# Editing a minibinder against a Lachnospiraceae DUF3783 protein

The target, a DUF3783 domain-containing protein from Lachnospiraceae (possibly just one domain): MEQSKILLYNLKSAKGSKIEKLCKRLSIEVKHVVEEEYLNSIGNLAGTLEKKEDNQLNGRTEEAFQDEMFIMVNFTDSLLDQFLKEYRKTHIDSVSLRAIMTPNNQVWNSYELYHELCRERDAMKAFE

The starting binder, an 87-residue miniprotein: MRFRLRGYIVEVERLPENWVRVRIYNARGRLLAKGVATLEPAARGFTDEEIAERALRDYEKEVDPGESEPEEEEFSSLLGSLLRARQ

Predicted structure:
């Protein structure tokens, strides 16, 4: 069963509620990821990998990031097109950190994905 | 739009909310890689051809020289890195 899911970070706001309503209309399962889960792999949070198969950083304590972020899981091309179209149509404010789970990044934890997205964003700012 | 680049065919499709979908084919039209990514604000002025060129460079870095063409991958990891600036 290939249930489409979205992992939401720091989106307990009115914006997050609008995203949840949109997802319900499209039969997308919503999971709010909490700080205690940030060291689990993205695949574990999405239910595609076995429990406790994440690649945790040994002995490290990192403060939870507060930036809004979402990760789309098991979206077909058609669903992605529909989601993006509805997102614009309903005038939901943007979320700047956005990713799709892939075979390569599903083994990353939330900190690793967050830092990669920030690194790419910051590199692009150098060209503004 | 489709572009012929270094023996590949690269297709770029713009999506709402500043997403792009890219597909990379060999010269015979076999799909090698596909995916979607967001365009950061600095990249939103890129032409489709510039997007295609960057995506192909990322793809080329991930395949070994002289290897067989890879099998098609659904939402491959090449997707996320194909359209973002690199460190």
């Amino acid at each position: 069963m290939e249930q489409s899911k979205i992992l939401l970070y720091n989106l307990k706001s009115a914006k997050g509620s609008k995203i949840e309503k949109l997802c319900k209309r499209l039969s997308i399962e919503v999971k709010h990821v909490v700080e205690e889960e940030y060291l689990n792999s993205i695949g574990n949070l999405a239910g595609t990998l076995e429990k406790k198969e994440d690649n945790q950083l040994n002995g490290r304590t990192e403060e939870a990031f507060q930036d809004e972020m979402f990760i789309m899981v098991n979206f077909t091309d058609s669903l992605l097109d529909q989601f993006l179209k509805e997102y614009r149509k309903t005038h939901i404010d943007s979320v700047s950190l956005r990713a799709i789970m892939t075979p390569n990044n599903q083994v990353w934890n939330s900190y690793e994905l967050y830092h990669e997205l920030c690194r790419e964003r910051d590199a692009m700012k150098a060209f503004e | 739009m489709r572009f012929r680049l270094r023996g590949y065919i690269v297709e770029v499709e713009r999506l709402p909310e500043n997403w792009v979908r890219v597909r990379i084919y060999n010269a015979r039209g076999r799909l090698l890689a596909k995916g979607v990514a967001t365009l950061e604000p600095a990249a939103r002025g890129f032409t489709d051809e510039e997007i295609a060129e960057r995506a192909l460079r990322d793809y080329e870095k991930e395949v070994d020289p002289g290897e067989s063409e890879p099998e098609e991958e659904e939402f491959s990891s090449l997707l996320g890195s194909l359209l973002r600036a690199r460190q």

The binder lays its strands against a greasy target patch formed by Met72, Leu80, Leu84 and Ile100. The target's acidic Asp77 and Asp81 and basic Arg88 and Arg98 border this patch, while its Glu120 and Met124 lie on another helix. Every structure and binding effect here, however plausible, is computed rather than measured.

Each trial edits the incumbent, the best binder so far.

## 1. Leu15Tyr/Phe75Val

The binder's Leu15, on a strand, rests against the target's Leu84, while Phe75 has no steady partner. How does Leu15Tyr/Phe75Val look for binding? Poor: predicted binding deteriorates sharply, and the start remains the incumbent.

No reliable complex emerges. Tyrosine may be too bulky beside the target's Leu84, though the valine could also be responsible.

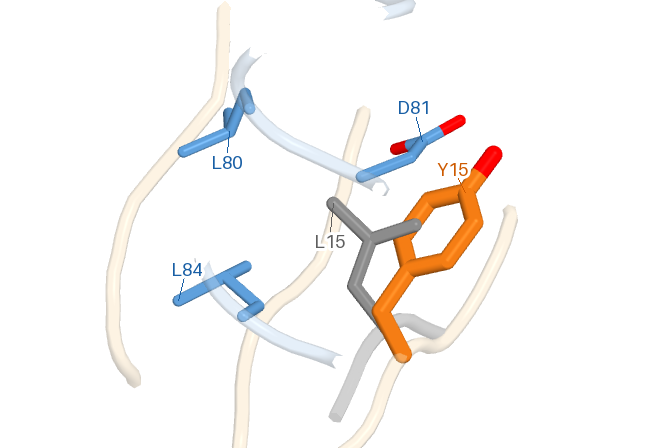
Leu15Tyr (old side chain gray, new orange) is laid onto the earlier pose beside the target's Leu80, Asp81 and Leu84 (blue). Here and below, any dashes link polar atoms that lie close in one sampled model; the text goes by what most predictions agree on, which may be fewer bonds.

## 2. Glu17Ala/Ser77Glu

The binder's loop residue Glu17 lies against the target's Leu84, Tyr87 and Arg88, and its backbone hydrogen-bonds to Arg98. The binder's Ser77 hydrogen-bonds to the target's Asn104. What's the likely effect of editing both? Likely a large loss in binding, so the incumbent stays.

The binder finds no convincing placement. Alanine presumably covers too little surface, and the new glutamate may be unwelcome near the target's acidic residues.

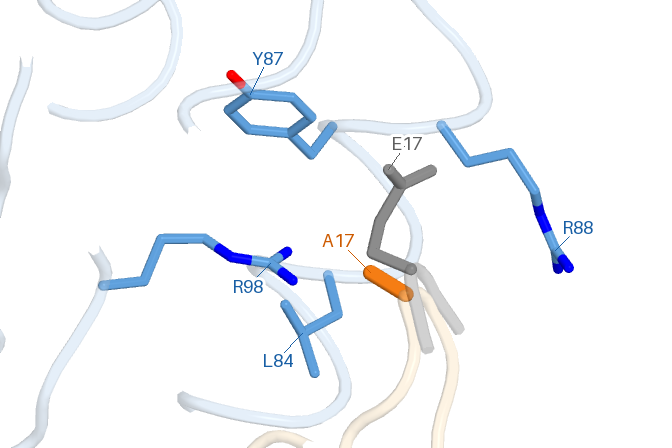
Glu17Ala is laid onto the earlier pose with the target's Leu84, Tyr87, Arg88 and Arg98.

## 3. Pro16Gln/Ser77Gln

The binder's Pro16 touches the target's Leu84 and Arg88, and Ser77 bonds to the target's Asn104. Is Pro16Gln/Ser77Gln a gain-of-affinity change? No, it greatly reduces predicted affinity and is dropped.

The modelled arrangement is too uncertain to read. Proline restricts the backbone and may hold the neighboring loop in shape, but the two edits cannot be separated.

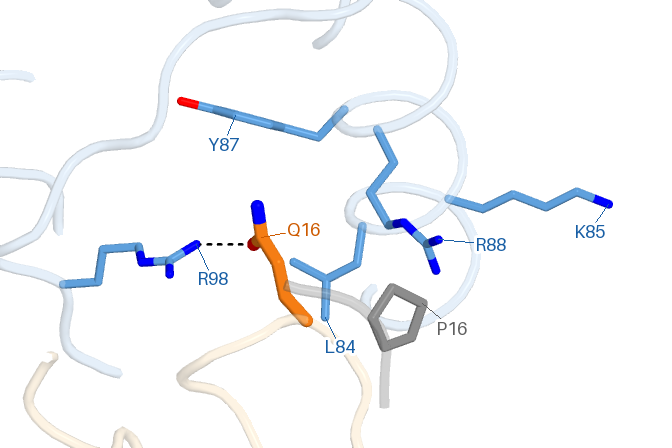
Pro16Gln appears with the target's Leu84, Lys85, Tyr87, Arg88 and Arg98.

## 4. Glu17Arg/Ala42Val

The binder's Glu17 sits between the target's Arg88 and Arg98, and its Ala42, in another loop, touches the target's Met124. What happens to binding if we go with Glu17Arg/Ala42Val? It is predicted to get much weaker, and the incumbent holds.

No dependable pose appears. Repulsion between the new arginine and the target's arginines is plausible, as is crowding by valine.

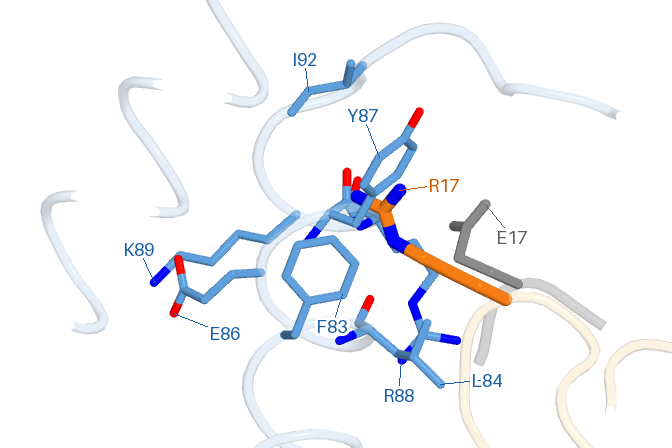
Glu17Arg is laid onto the earlier pose near the target's Leu84, Tyr87 and Arg88.

## 5. Glu17Gln/Ser76Thr

Here the binder's Glu17, against the target's Leu84, Tyr87 and Arg88, keeps its size but loses its charge. Ser76 only grazes the target's Thr102. Should this pair be considered a gain-of-binding variant? No, it loses heavily in predicted binding and is set aside.

The docking becomes uncertain. Negative charge may matter beside the target's arginines, although the threonine remains a possible cause.

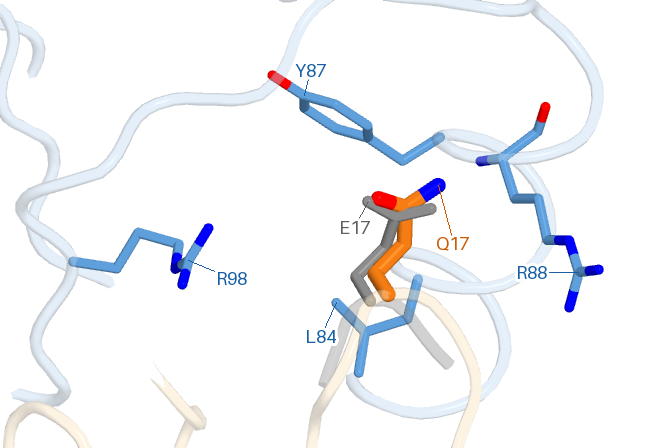
Glu17Gln appears with the target's Leu84, Tyr87, Arg88 and Arg98.

## 6. Arg21Asn/Pro41Lys

From its strand, the binder's Arg21 forms salt bridges with the target's Asp77 and Asp81 and hydrogen-bonds to the Asp77 backbone. The binder's Pro41 brushes the target's Glu128. How does Arg21Asn/Pro41Lys look? Poor: computed binding falls steeply, leaving the incumbent in place.

The complex has no trustworthy geometry. Short, neutral asparagine cannot form those salt bridges, and losing proline may also loosen its loop.

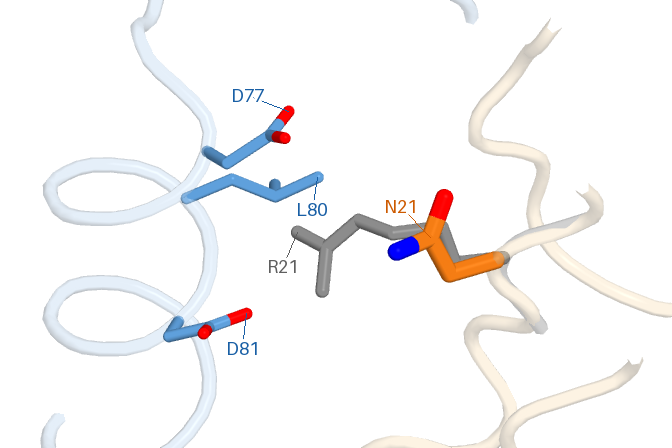
Arg21Asn is laid onto the earlier pose beside the target's Asp77, Leu80 and Asp81.

## 7. Glu40Gly/Phe75Met

The binder's loop residue Glu40 leans on the target's Met124, while Phe75 makes no lasting contact. What's the likely effect of Glu40Gly/Phe75Met? Likely no real change in binding, so neither edit is kept.

Neither new residue holds the target, and the pose shifts, ending a close approach between the binder's Arg44 and the target's Arg98. Relief of that repulsion may offset the lost contact, or Glu40 may simply contribute little.

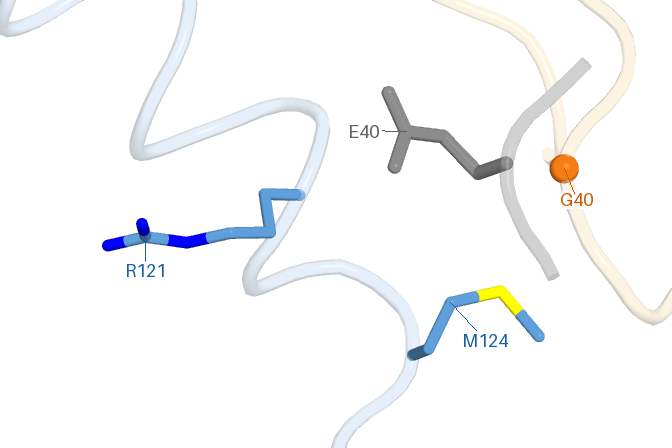
Glu40Gly appears with the target's Arg121 and Met124.

## 8. Trp19Phe/Leu82Phe

The binder's Trp19 projects from a strand onto the target's Met72, Leu84, Arg98 and Ile100. Leu82, in a binder helix, has no stable partner. Is Trp19Phe/Leu82Phe a gain-of-affinity change? Yes, predicted affinity improves, making this the incumbent.

Phe19 retains the target's Met72, Leu84 and Arg98 but gives up Ile100, and Phe82 makes no firm contact. As the pose shifts, the binder's Arg84 stops resting against the target's Glu120. The smaller ring may seat better, but the contacts alone do not explain the gain.

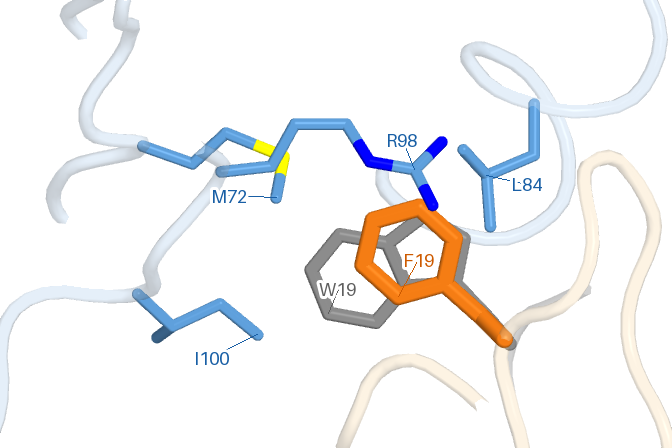
Trp19Phe appears with the target's Met72, Leu84, Arg98 and Ile100.

## 9. Pro16Ala/Arg84His

The binder's Pro16 now touches the target's Leu84, Lys85 and Arg88, and its helical Arg84 forms a salt bridge with the target's Glu116. What happens if we go with Pro16Ala/Arg84His? Modelled binding gets far weaker, and the pair is discarded.

No credible pose remains. As in trial 3, proline's rigidity may be missed, while shorter, mostly neutral histidine is unlikely to keep the salt bridge.

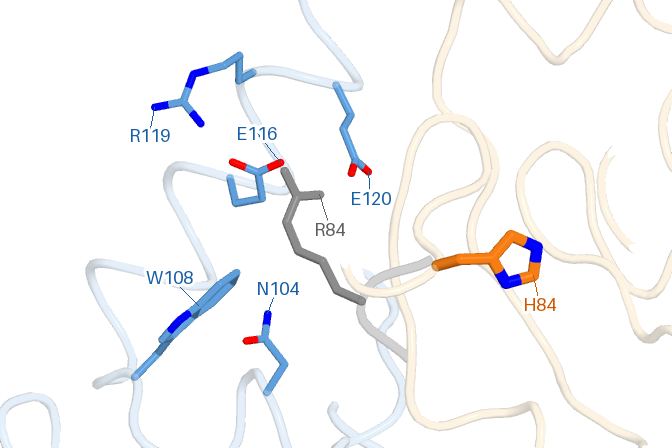
Arg84His appears with the target's Trp108, Glu116, Arg119 and Glu120.

## 10. Glu17Asp/Leu83Ser

The binder's Glu17 still spans the target's Leu84, Tyr87 and Arg88, whereas Leu83 has no regular target contact. Should Glu17Asp/Leu83Ser be considered a gain-of-binding variant? No, the predicted loss is large, and the incumbent stands.

The binder's position is unresolved. Aspartate keeps the charge but shortens the reach. Together with the alanine, arginine and glutamine variants, this suggests that both length and charge matter, though each came with a second edit.

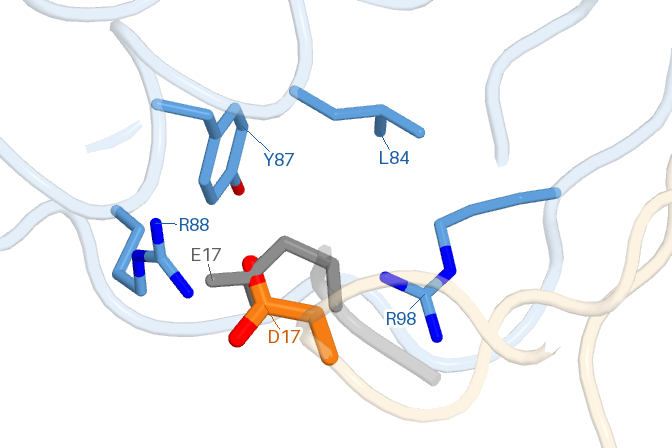
Glu17Asp appears with the target's Leu84, Tyr87, Arg88 and Arg98.

## 11. Glu40Trp/Leu79Phe

The binder's Glu40 touches only the target's Met124, and Leu79, also in a loop, has no steady partner. How does Glu40Trp/Leu79Phe look? Promising: predicted binding improves, and both edits join the incumbent.

Trp40 spreads across the target's Ser96, Leu97, Glu120, Arg121 and Met124, while Phe79 skims Glu120. In the shifted pose, the binder's Asn18 gains a backbone hydrogen bond to the target's Arg98, and its Phe46 meets the target's Met124. Tryptophan probably buries surface that glutamate and glycine leave open, though Phe79 may share the credit.

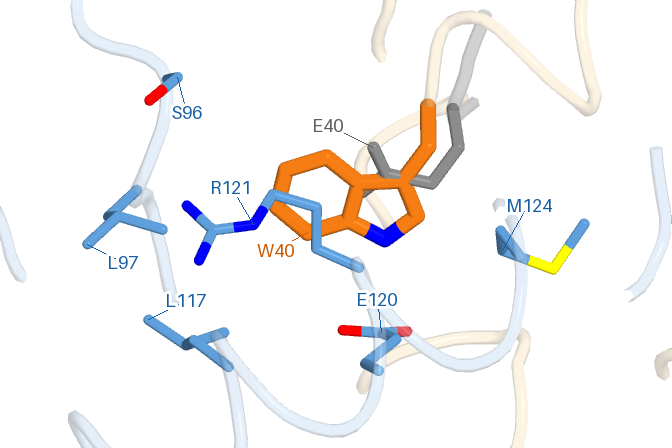
Glu40Trp appears with the target's Ser96, Leu97, Glu120, Arg121 and Met124.

## 12. Arg21Asp/Phe46Ile

The binder's Arg21 pairs with the target's Asp77 and Asp81, and its loop residue Phe46 touches the target's Met124. What's the likely effect of Arg21Asp/Phe46Ile? Likely a large loss in binding, so the incumbent is retained.

Asp21 has no steady contact, and Ile46 meets the target's Phe127 instead. The pose moves, pulling the binder's Glu17 off the target's Leu84, and new contacts with the target's Lys85 and Phe127 do not compensate. As with asparagine, losing the salt bridges is the probable cost, here perhaps compounded by repulsion.

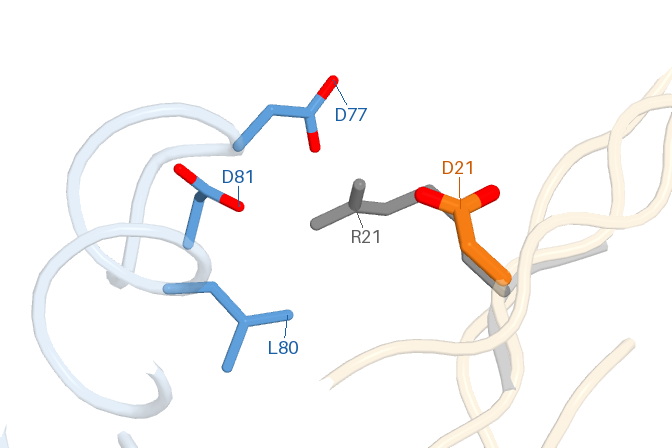
Arg21Asp appears with the target's Asp77, Leu80 and Asp81.

## 13. Glu62Tyr/Phe82Leu

The binder's helical Glu62 makes no lasting target contact, and its Phe82 just grazes the target's Thr102. Is Glu62Tyr/Phe82Leu a gain-of-affinity change? Yes, computed affinity improves, and this becomes the incumbent.

The restored Leu82 nestles against the target's Trp108 and Glu116, while Tyr62 stays clear of the interface. The binder's Ala42 reaches the target's Phe127, and its Glu74 reaches Ile100 and Thr102. The binder's Lys34 loses its salt bridge to the target's Asp77, and Trp40 leaves the target's Leu97. Leucine may suit the current pose better than the one it had before trial 8, but an indirect effect of tyrosine remains possible.

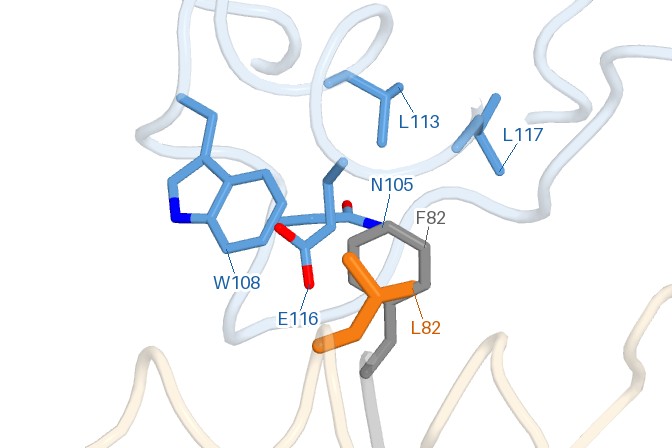
Phe82Leu appears with the target's Asn105, Trp108, Leu113, Glu116 and Leu117.

## 14. Ser68Glu/Ser81Ala

Both binder serines sit in loops, Ser68 without a target partner and Ser81 brushing the target's Glu116 and Glu120. What happens if we go with Ser68Glu/Ser81Ala? Nothing really; predicted binding is roughly unchanged, and the incumbent stays.

Neither replacement engages the target, and the binder's Ala42 slips off the target's Phe127. Both positions appear peripheral.

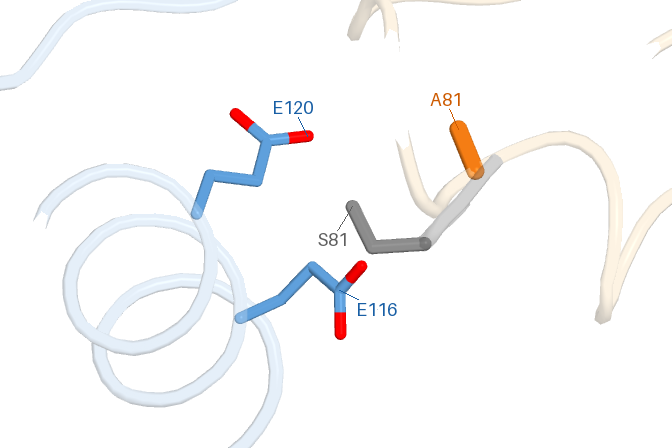
Ser81Ala appears with the target's Glu116 and Glu120.

## 15. Arg23Gln/Phe79Ala

The binder's Arg23, on a strand, forms a salt bridge with the target's Asp77, and its Phe79 now rests on the target's Met124. Should Arg23Gln/Phe79Ala be considered a gain-of-binding variant? No, it is predicted to lose binding and is not kept.

Both contacts disappear and the pose shifts. The binder's Lys34 regains the target's Asp77, but Arg21 loses its hydrogen bond to that residue's backbone. The binder's Trp40 trades the target's Ser96 for Leu97, and Ala42 leaves the target's Phe127. Either the missing charge or the missing ring could explain the decline.

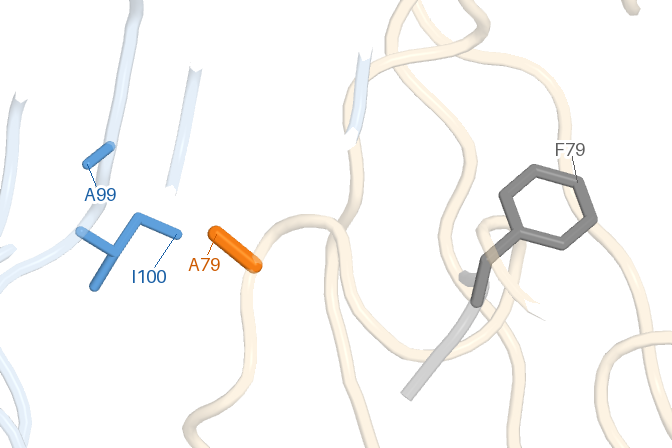
Phe79Ala appears with the target's Ala99 and Ile100, with the old binder laid onto the new pose.

## 16. Tyr59Phe/Phe75Tyr

The binder's helical Tyr59 has no steady target contact, and its Phe75 lightly touches the target's Ile100 and Thr102. How does Tyr59Phe/Phe75Tyr look? Unremarkable, with predicted binding about the same, so the incumbent stays.

Phe59 remains unengaged, Tyr75 skims only the target's Thr102, and the binder's Ala42 loses the target's Phe127. Neither hydroxyl seems to matter much.

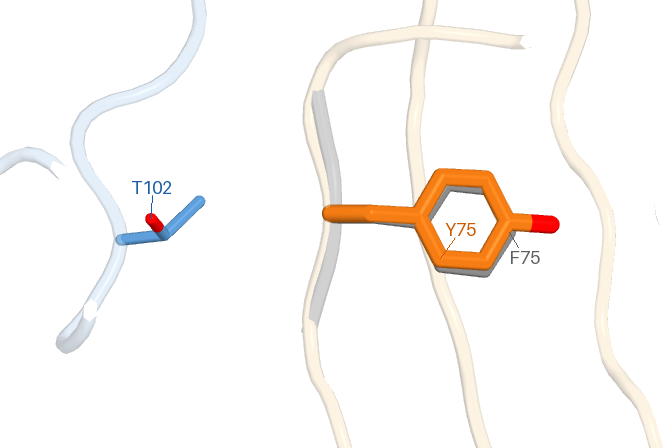
Phe75Tyr appears with the target's Thr102.

## What this target wants

The best design is the incumbent from trial 13: MRFRLRGYIVEVERLPENFVRVRIYNARGRLLAKGVATLWPAARGFTDEEIAERALRDYEKYVDPGESEPEEEEFSSLFGSLLRARQ

It carries Trp19Phe/Glu40Trp/Glu62Tyr/Leu79Phe, with position 82 back at leucine. Its predicted binding is far better than the start's, and its interface is modelled with confidence.

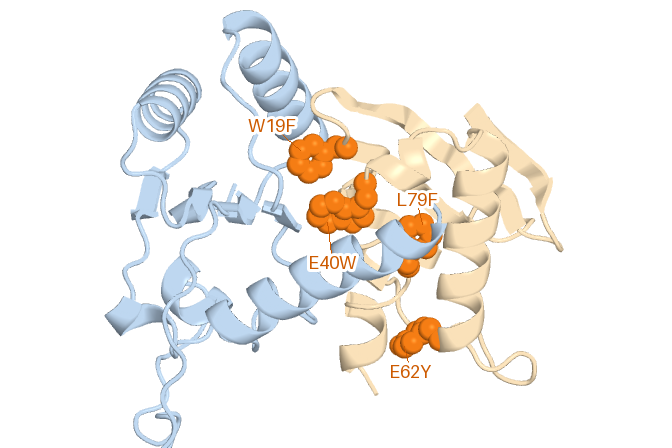
The whole final complex shows the target in pale blue and the binder in pale orange, with side chains that differ from the start as orange spheres.

Because edits came in pairs, individual preferences are inferences. The predictions favor nonpolar cover for the target's Met72, Leu80, Leu84 and Ile100, supplied by the binder's Leu15, Pro16, Phe19 and Val36. Beside these, they favor glutamate at binder position 17, against the target's Leu84 and Tyr87, with the loop's backbone bonding to the target's Arg98.

The target's acidic Asp77 and Asp81 appear to want long, positive side chains, chiefly the binder's Arg21, supported by Arg23. Around the target's Met124, the predictions favor aromatic bulk from the binder's Trp40 and Phe79. The binder's Leu82 adds a compact hydrophobic contact with the target's Trp108, and its Arg84 pairs with the target's Glu116.

The binder edits to avoid, by these predictions, are those that replace Pro16, alter the length or charge of Glu17, or remove the interface arginines, and possibly those that enlarge Leu15. The changes at positions 59, 68 and 81, like methionine or tyrosine at 75, offer little either way.